# Changing a nanobody against a WbqC family protein

The surface this nanobody covers, on a WbqC family protein from Oceanospirillales, is made of strands, their adjoining loops and a helical stretch. Every structure and outcome here is a computed prediction, with no experiment behind it.

Target sequence: MFQCTSLHSHKILPLSINSDGDHRLLASSGYQLPLCWLMLFQESDLQVQKVYSNEGEQTCEYTTLICSKAEALPRYQLAAERFKRLLGQRCDTYFDYWHQYLEYNADEYLFLDATALWMTGDEQAYLDNLNLSLSGIRWVMSDECPLQPSRLASLPFIGRFVDPLAPILKHEGLRHLLIQSNVLDADGGIYIDKSVLQGNI

Starting nanobody: QVQLQESGGGLVQSGGSLRLSCAASRNISIFIVMGWYRQAPGNQRELVASILGNGRTNYVDSVKGRFTISRDIAENTVYLQMNSLNPEDTAVYYCKGIQLPHFKVYDYWGKGTQVTVSS

A model of the two together, with the target as the first chain:
Amino acid sequence: MFQCTSLHSHKILPLSINSDGDHRLLASSGYQLPLCWLMLFQESDLQVQKVYSNEGEQTCEYTTLICSKAEALPRYQLAAERFKRLLGQRCDTYFDYWHQYLEYNADEYLFLDATALWMTGDEQAYLDNLNLSLSGIRWVMSDECPLQPSRLASLPFIGRFVDPLAPILKHEGLRHLLIQSNVLDADGGIYIDKSVLQGNI
Amino acid sequence: QVQLQESGGGLVQSGGSLRLSCAASRNISIFIVMGWYRQAPGNQRELVASILGNGRTNYVDSVKGRFTISRDIAENTVYLQMNSLNPEDTAVYYCKGIQLPHFKVYDYWGKGTQVTVSS
């Protein structure tokens, strides 16, 4: 299994990345950022992290998403309610399981390891892509996003275009978020399954 | 394990140039940062230049404008072009790489290559 991105928790606020870090791996994914991970964060959660060598020398800085679990879980629950109206009721089981999983398994602080994405492009493109995805979440949470209840059947909806989403997919942030997470492919197919939404636990 | 091997050191006159190479046994794209360090006799090892996995470079003030760090991902090699050398640049130069799988820090060092700048 190729492990390119991951979500972690830590008992205290991580102020730096060093060899003495003691944190828990919660989930991993390929080069995508699962929707349920991004729903935990907001743009103000982007923080510069100093990276230290085993000898204690600061070697570089890396910007990523860090937040408290106590603030993230209520925000996630509100986002989940709005996203199930956009993506259909079949998301509910996966959204509920992810919330319970984090509640039981995650420590007090959550943070994203997207160094694989950071390393594949220039730093500004990396930050722009993260901010764009997070703006999609913020838009979904706002009054400007038209919510429409979905009555889609609970059966897997894989590789099929869903026309009721076409008007809201014009929002650049939302479209980018869904593509980044592999919920939406280039042909307009929608994929709602455990690994796409949560990564590999 | 990753192994790093420096080459290109030697003796050069003041004002001259040298190009150091650091060959890695595996794909250098695994490193979040690679760098060149130097150590003169009786001194601590010090950073000279670094290059991040995203390509951004950093230099200490004493070498800015004279040294250039670069890399060739296809050849798994990092370079240090050293121009306008002076005797204070005399040192053993080391290549270092830092890998960060799941935020665990792993340091890799080369064996070093001697650079001697004569007056």

Numbering runs sequentially along each chain, without an antibody scheme. All changes are in the nanobody, and each step is compared with the parent, the best design so far.

## p.Ile30Val, p.Arg56Asn and p.His102Gln

Q: If these changes are introduced, is binding predicted to drop?

A: No, it is predicted to stay about level, and the parent stays. In CDR2, Asn56 gives up arginine's salt bridge to target Glu123. In CDR3, Gln102 still rests on target His8 and trades a hydrogen bond to target Ser6 for a backbone bond to target His23. CDR1 position 30 only grazes target Met119 either way. Neither lost bond seems indispensable.

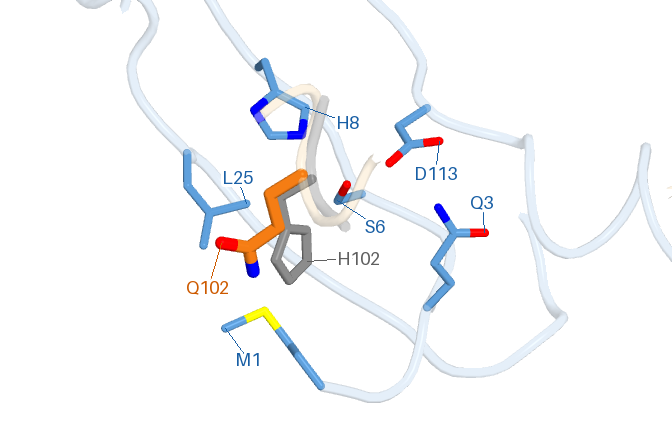
Nanobody p.His102Gln near target Ser6, His8 and Leu25, with the old side chain gray, the new one orange and target residues blue. Only one of the repeated predictions is pictured each time, with dashes for its possible hydrogen bonds; the text counts only contacts that most of the models share.

## p.Leu100Phe, p.Phe103Tyr and p.Asp107Glu

Q: Is this CDR3 variant likely to gain or lose affinity?

A: It is likely to lose a great deal, and is dropped. In the parent, Leu100 lies against target Val51, Phe103 nestles among target residues including Ile17, Tyr62 and Phe111, and Asp107 hydrogen-bonds to the backbone of target Asn54. All three replacements are larger, so crowding is possible, but the model cannot place the variant reliably.

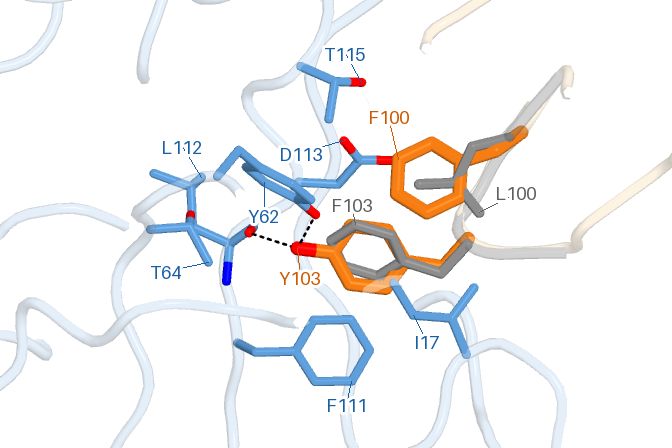
Nanobody p.Phe103Tyr and p.Leu100Phe, with target Ile17, Tyr62 and Phe111.

## p.Leu52Met

Q: True or false: this variant is predicted to bind less tightly than the parent?

A: True, so the leucine stays. In CDR2 it fits against target Cys60 and Trp118, whereas the methionine variant has no dependable pose. Both side chains are hydrophobic, which suggests that leucine's compact, branched shape matters here.

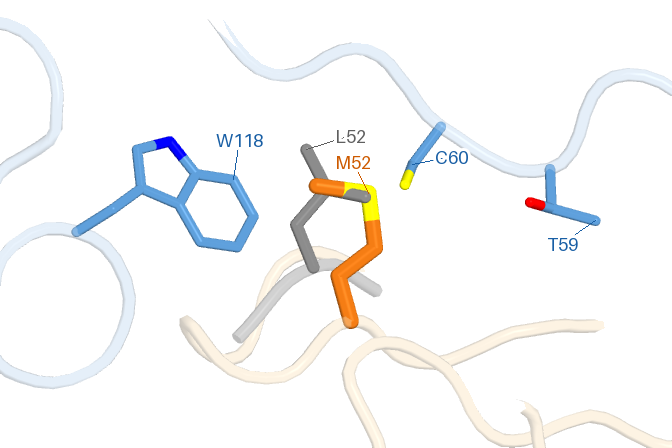
Nanobody p.Leu52Met beside target Cys60 and Trp118.

## p.Val33Phe

Q: What is the expected outcome of this change relative to the parent?

A: Binding is likely improved, and the variant becomes the parent. In CDR1, valine scarcely reaches target Thr59, while the phenylalanine ring lies against it, probably filling unused space. Nanobody Phe103 also picks up contact with target His23.

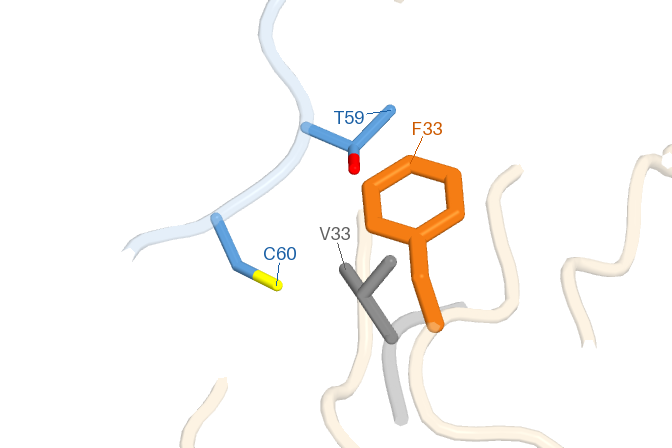
Nanobody p.Val33Phe beside target Thr59 and Cys60.

## p.Ile32Asp, p.Gly53Ser and p.Phe103Leu

Q: Suppose these changes are made: is binding predicted to drop?

A: Yes, it is predicted to drop sharply, with no trustworthy pose, and the parent stays. Aspartate puts a charge where CDR1 Ile32 meets target Cys60 and Trp118, a potentially costly burial. Serine adds a side chain in CDR2 near target Met119, and leucine removes the ring at 103. Their effects cannot be separated.

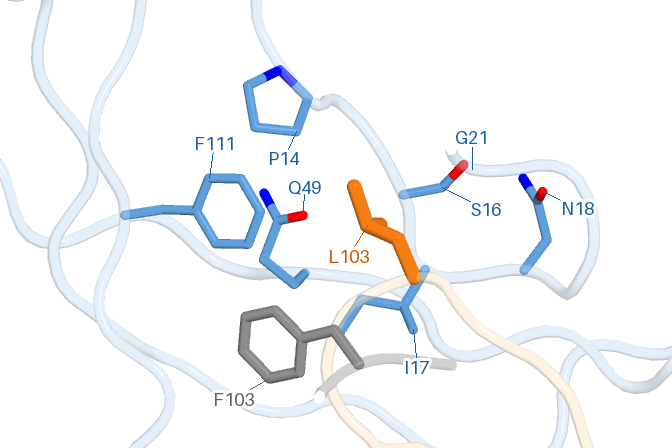
Nanobody p.Phe103Leu, with the variant laid onto the parent's pose, near target Ile17, Gln49 and Phe111.

## p.Gly53Ile

Q: Is this variant likely to gain or lose affinity?

A: It is likely to lose heavily, and the glycine stays. Gly53 only brushes target Met119, and the isoleucine variant cannot be positioned with confidence. There may be no room for a side chain, or CDR2 may need glycine's backbone freedom. Either would also fit the earlier serine variant.

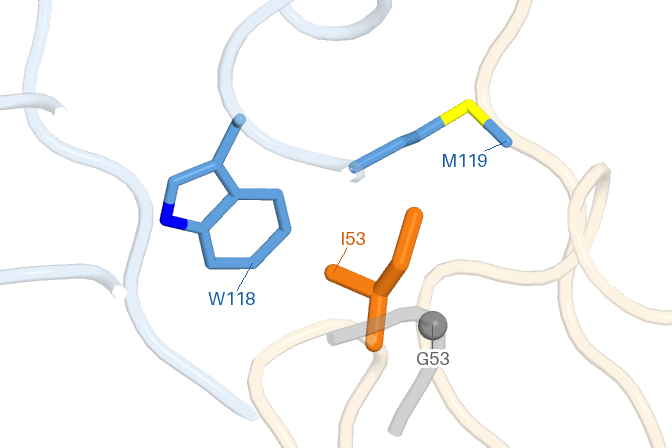
Nanobody p.Gly53Ile near target Trp118 and Met119.

## p.Ile30Ser, p.Phe31Leu and p.Phe33Val

Q: True or false: this CDR1 variant is predicted to bind less tightly?

A: True, and it is set aside. Positions 30 and 31 only skim target Met119 before and after. Val33 gives up the ring's contact with target Thr59, and nanobody Phe103 loses target His23. This undoes the gains of p.Val33Phe, making the reversal the likely cause.

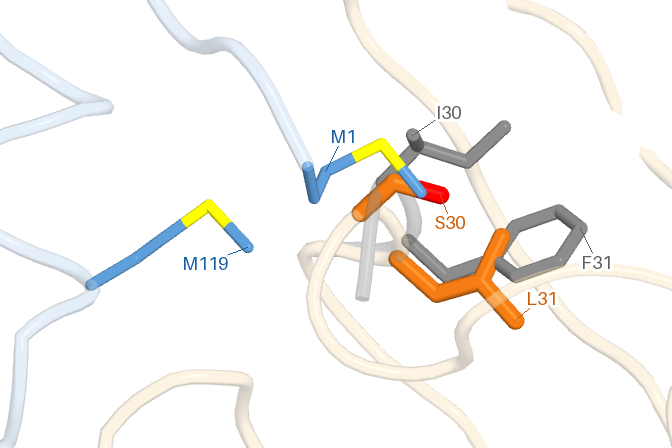
Nanobody p.Ile30Ser and p.Phe31Leu near target Met1 and Met119.

## p.Phe33Tyr, p.Asn54Arg and p.Phe103Trp

Q: What outcome is expected from these changes?

A: Binding is likely much impaired, and the parent stays. Tyrosine adds a hydroxyl to the ring beside target Thr59, arginine brings length and charge where CDR2 Asn54 meets target Trp118, Met119 and Gly121, and tryptophan enlarges position 103. Any could disturb the fit, and no credible pose emerges to show which.

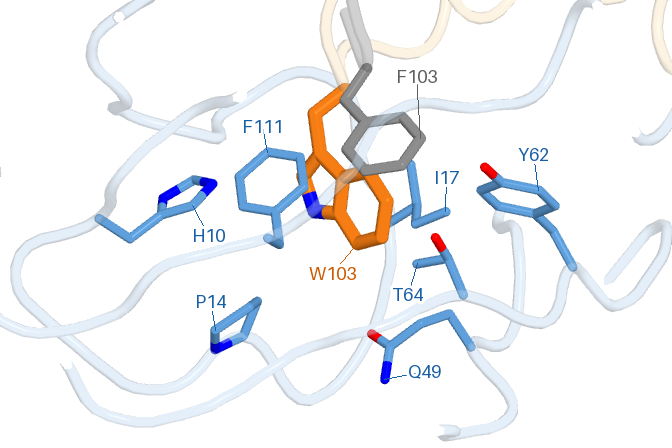
Nanobody p.Phe103Trp among target Ile17, Tyr62 and Phe111.

## p.Ile32Val, p.Phe33Leu and p.Lys96Ser

Q: Assuming these changes are introduced, is binding predicted to drop?

A: Yes, a steep drop is predicted, so none is kept. The parent's Lys96, in CDR3, hydrogen-bonds to target Ser53 and forms salt bridges with target Glu55 and Glu57. Serine lacks that reach and charge, while the CDR1 changes trim side chains facing target Cys60 and Thr59. The pose is uncertain, leaving the lost charge pairing as one possible cause.

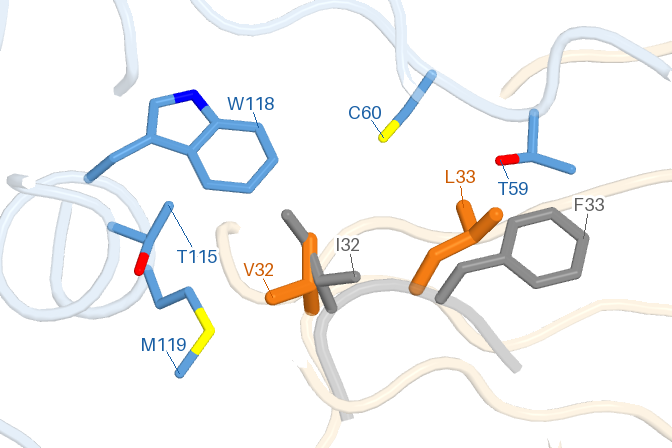
Nanobody p.Ile32Val and p.Phe33Leu near target Thr59, Cys60 and Trp118.

## p.Leu100Gly

Q: Is a gain or a loss of affinity likely here?

A: A large loss is likely, so the leucine stays. It contacts target Ile17 and Val51, both hydrophobic. Glycine removes the side chain and can loosen CDR3, either of which could explain why the model finds no convincing pose.

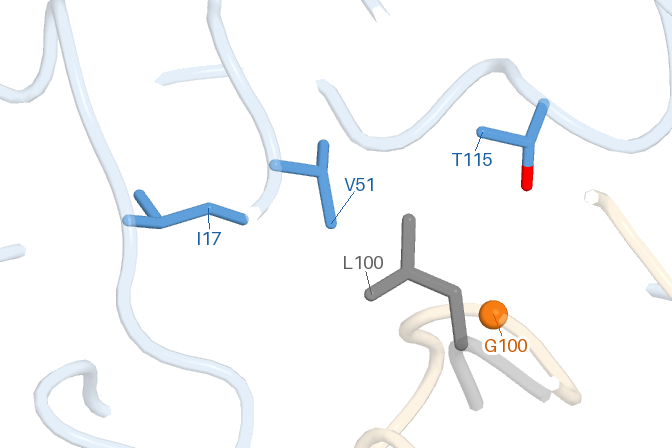
Nanobody p.Leu100Gly near target Ile17 and Val51.

## p.Phe31Leu, p.Asn54Gly and p.Phe103Pro

Q: True or false: this variant is predicted to bind less tightly than the parent?

A: True, and it is not kept. Position 31 stays peripheral, Gly54 only grazes target Trp118 and its neighbours, and Pro103 retains just target His23 from the ring's contacts. Nanobody Ile32 also loses target Cys60. Nanobody His102 gains a hydrogen bond to target His10 and contact with target Phe111, apparently too little to compensate.

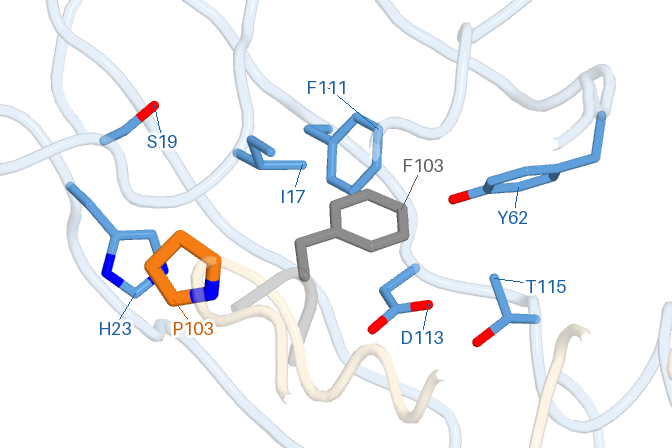
Nanobody p.Phe103Pro near target His23, Tyr62 and Phe111.

## p.Ser29Arg, p.Leu52His and p.Asn54Ser

Q: How is this variant expected to compare with the parent?

A: Binding is likely impaired, and the parent stays. In CDR1, Arg29 gains a backbone hydrogen bond to target Gln3. However, His52 keeps target Cys60 but loses target Trp118, and Ser54 holds only that tryptophan, losing target Met119 and Gly121. Thinner CDR2 packing may outweigh the new bond.

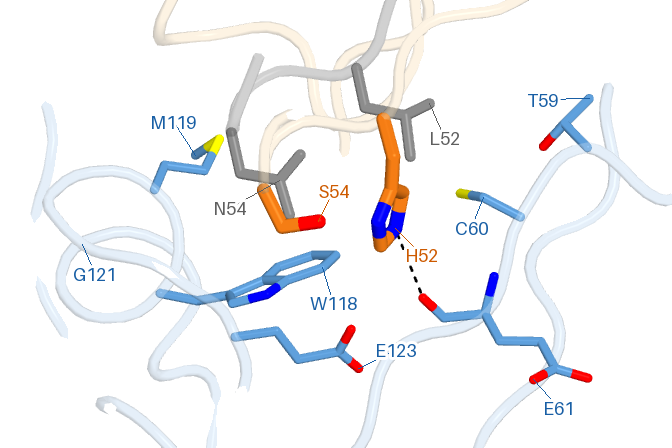
Nanobody p.Asn54Ser and p.Leu52His near target Cys60, Trp118 and Met119.

## p.Asn54Phe, p.His102Ser and p.Phe103Met

Q: With these changes in place, is binding predicted to drop?

A: Yes, a drop is predicted, and they are discarded. Phe54 meets target Trp118 and Glu123, but nanobody Leu52 loses both target Cys60 and Trp118. Ser102 exchanges contact with target His8 for a backbone bond to target His23, and Met103 keeps only part of the ring's contacts. Losses in both loops may contribute.

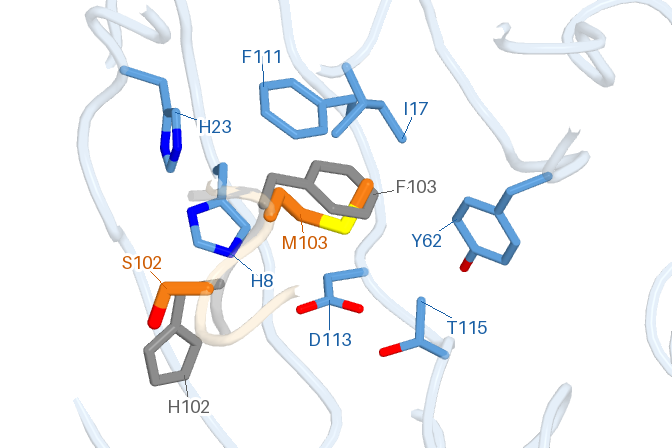
Nanobody p.Phe103Met and p.His102Ser near target His8, His23 and Phe111.

## p.Ile30Val, p.Ile32Val and p.Phe103Tyr

Q: Is this variant likely to gain or lose affinity?

A: Likely neither; affinity probably holds, and the parent stays. Tyr103 hydrogen-bonds to target Gln49 and Tyr62, to the backbone of target Leu112 and, through its own backbone, to target Asp113. Val30 settles against target Met1 and Gln3, and Val32 trades target Cys60 for Met119. Meanwhile, nanobody Leu52 loses its packing, as does framework Tyr37 against target Glu57. Gains and losses seem to cancel.

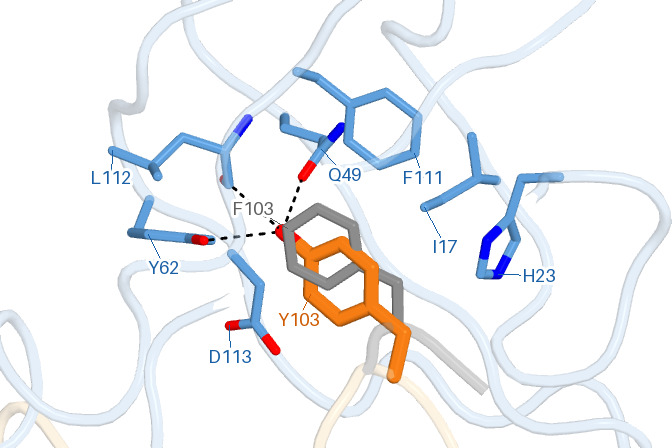
Nanobody p.Phe103Tyr with target Gln49, Tyr62, Leu112 and Asp113.

## p.Ser29Phe, p.Phe33Thr and p.Phe103His

Q: True or false: this variant is predicted to bind less tightly?

A: True, by a wide margin, and it is dropped. Phe29 adds bulk near target Met1 and Met119, Thr33 removes the ring from target Thr59, and His103 puts a more polar ring beside target Phe111. The loss at 33 fits the earlier valine result, but without a reliable pose the cause stays open.

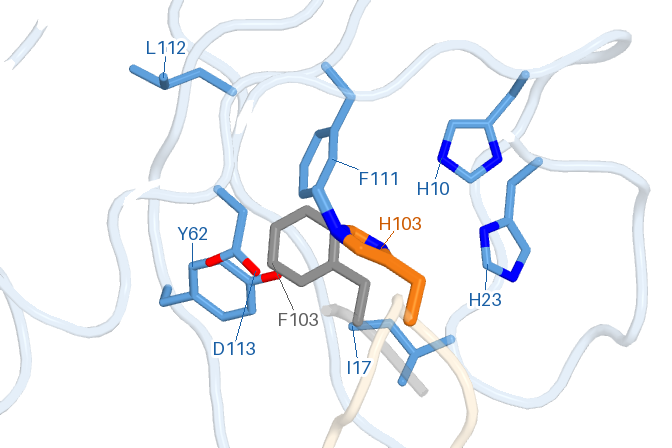
Nanobody p.Phe103His among target Ile17, His23 and Phe111.

## p.His102Gly

Q: What is the expected outcome relative to the parent?

A: Binding is likely comparable, so the histidine stays. Glycine gives up contact with target His8 but forms backbone hydrogen bonds to target His23 and Asp113. Nanobody Phe103 shifts away from those two toward target Gln49 and Thr64. The side chain at 102 appears dispensable.

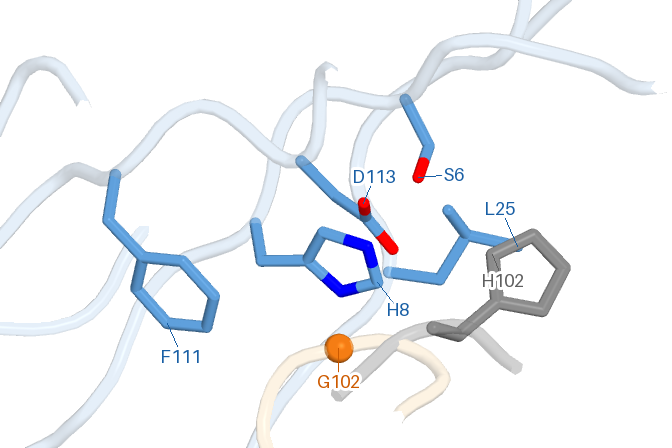
Nanobody p.His102Gly near target His8, Phe111 and Asp113.

## p.Lys96Tyr, p.His102Val and p.Asp107His

Q: If these CDR3 changes are introduced, is binding predicted to drop?

A: Yes, it is predicted to fall greatly, with no dependable pose, and the parent stays. Tyr96 cannot make lysine's salt bridges to target Glu55 and Glu57. Valine replaces the histidine beside target His8. His107 removes a negative charge near target Glu55, but also the aspartate bonded to target Asn54's backbone. Suspicion again falls on losing Lys96, though that change is not isolated.

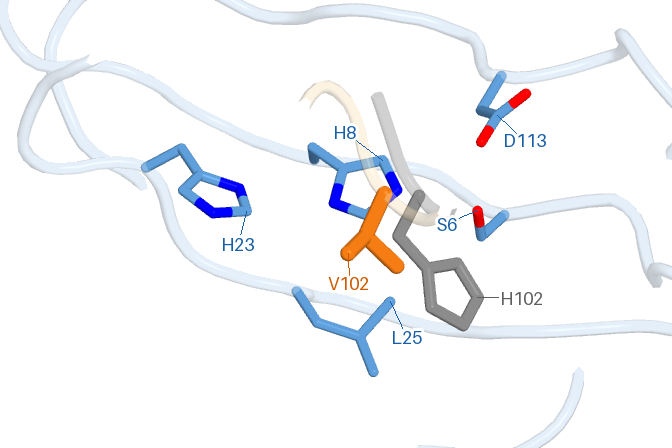
Nanobody p.His102Val near target Ser6, His8 and His23.

## p.Ser29Ala, p.Ile30Ser and p.Phe103Ser

Q: Is this variant likely to gain or lose affinity?

A: It is likely to gain a great deal, and becomes the parent. Ser103 gives up several of the ring's contacts but still touches target His23 and Phe111. Its backbone hydrogen-bonds to target His23 and Asp113, and its side chain to that aspartate. In CDR1, previously in only glancing contact at these positions, Ala29 makes a backbone bond to target Gln3 and Ser30 rests against target Phe2. Smaller side chains may let both loops sit closer, though no single change can be credited.

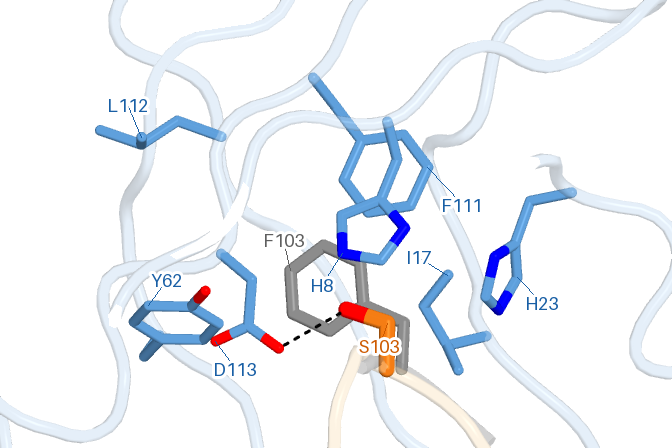
Nanobody p.Phe103Ser with target His23, Phe111 and Asp113.

## What this target wants from a binder

The best design carries p.Ser29Ala, p.Ile30Ser, p.Val33Phe and p.Phe103Ser. It has a confidently modelled interface and is predicted to bind far better than the starting nanobody.

Final sequence: QVQLQESGGGLVQSGGSLRLSCAASRNIASFIFMGWYRQAPGNQRELVASILGNGRTNYVDSVKGRFTISRDIAENTVYLQMNSLNPEDTAVYYCKGIQLPHSKVYDYWGKGTQVTVSS

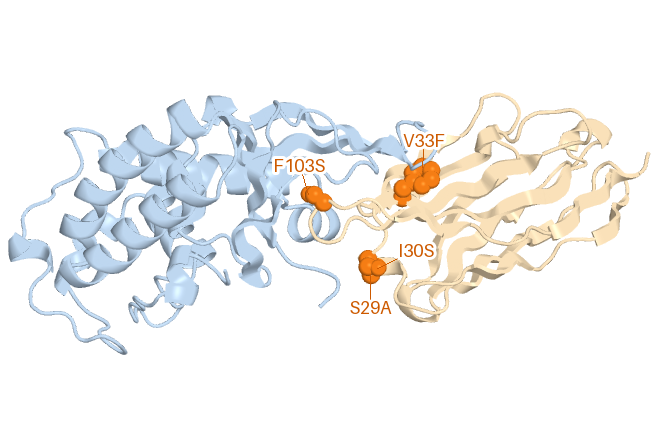
The whole final complex, with the target pale blue, the nanobody pale orange and side chains that differ from the start as orange spheres.

The predictions favor a hydrophobic core: nanobody Ile32 and Leu52 against target Cys60 and Trp118, Phe33 on target Thr59, and Leu100 on target Val51. Single changes support the choices at 33, 52 and 100, along with glycine at 53.

Less direct evidence favors positive Lys96 facing target Glu55, Asp107 bonded to the target backbone, and modestly sized Asn54 against target Trp118. Small residues at nanobody positions 29, 30 and 103 are favored as a set, with Ser103 hydrogen-bonding to target His23 and Asp113. Position 102 is more forgiving, and Arg56's salt bridge appears optional.

The predictions argue against adding bulk at nanobody position 53, stripping the side chain from 100, swapping Leu52 even for methionine, or giving up Phe33. More tentatively, they discourage a charge at 32 and the loss of the positive charge at 96.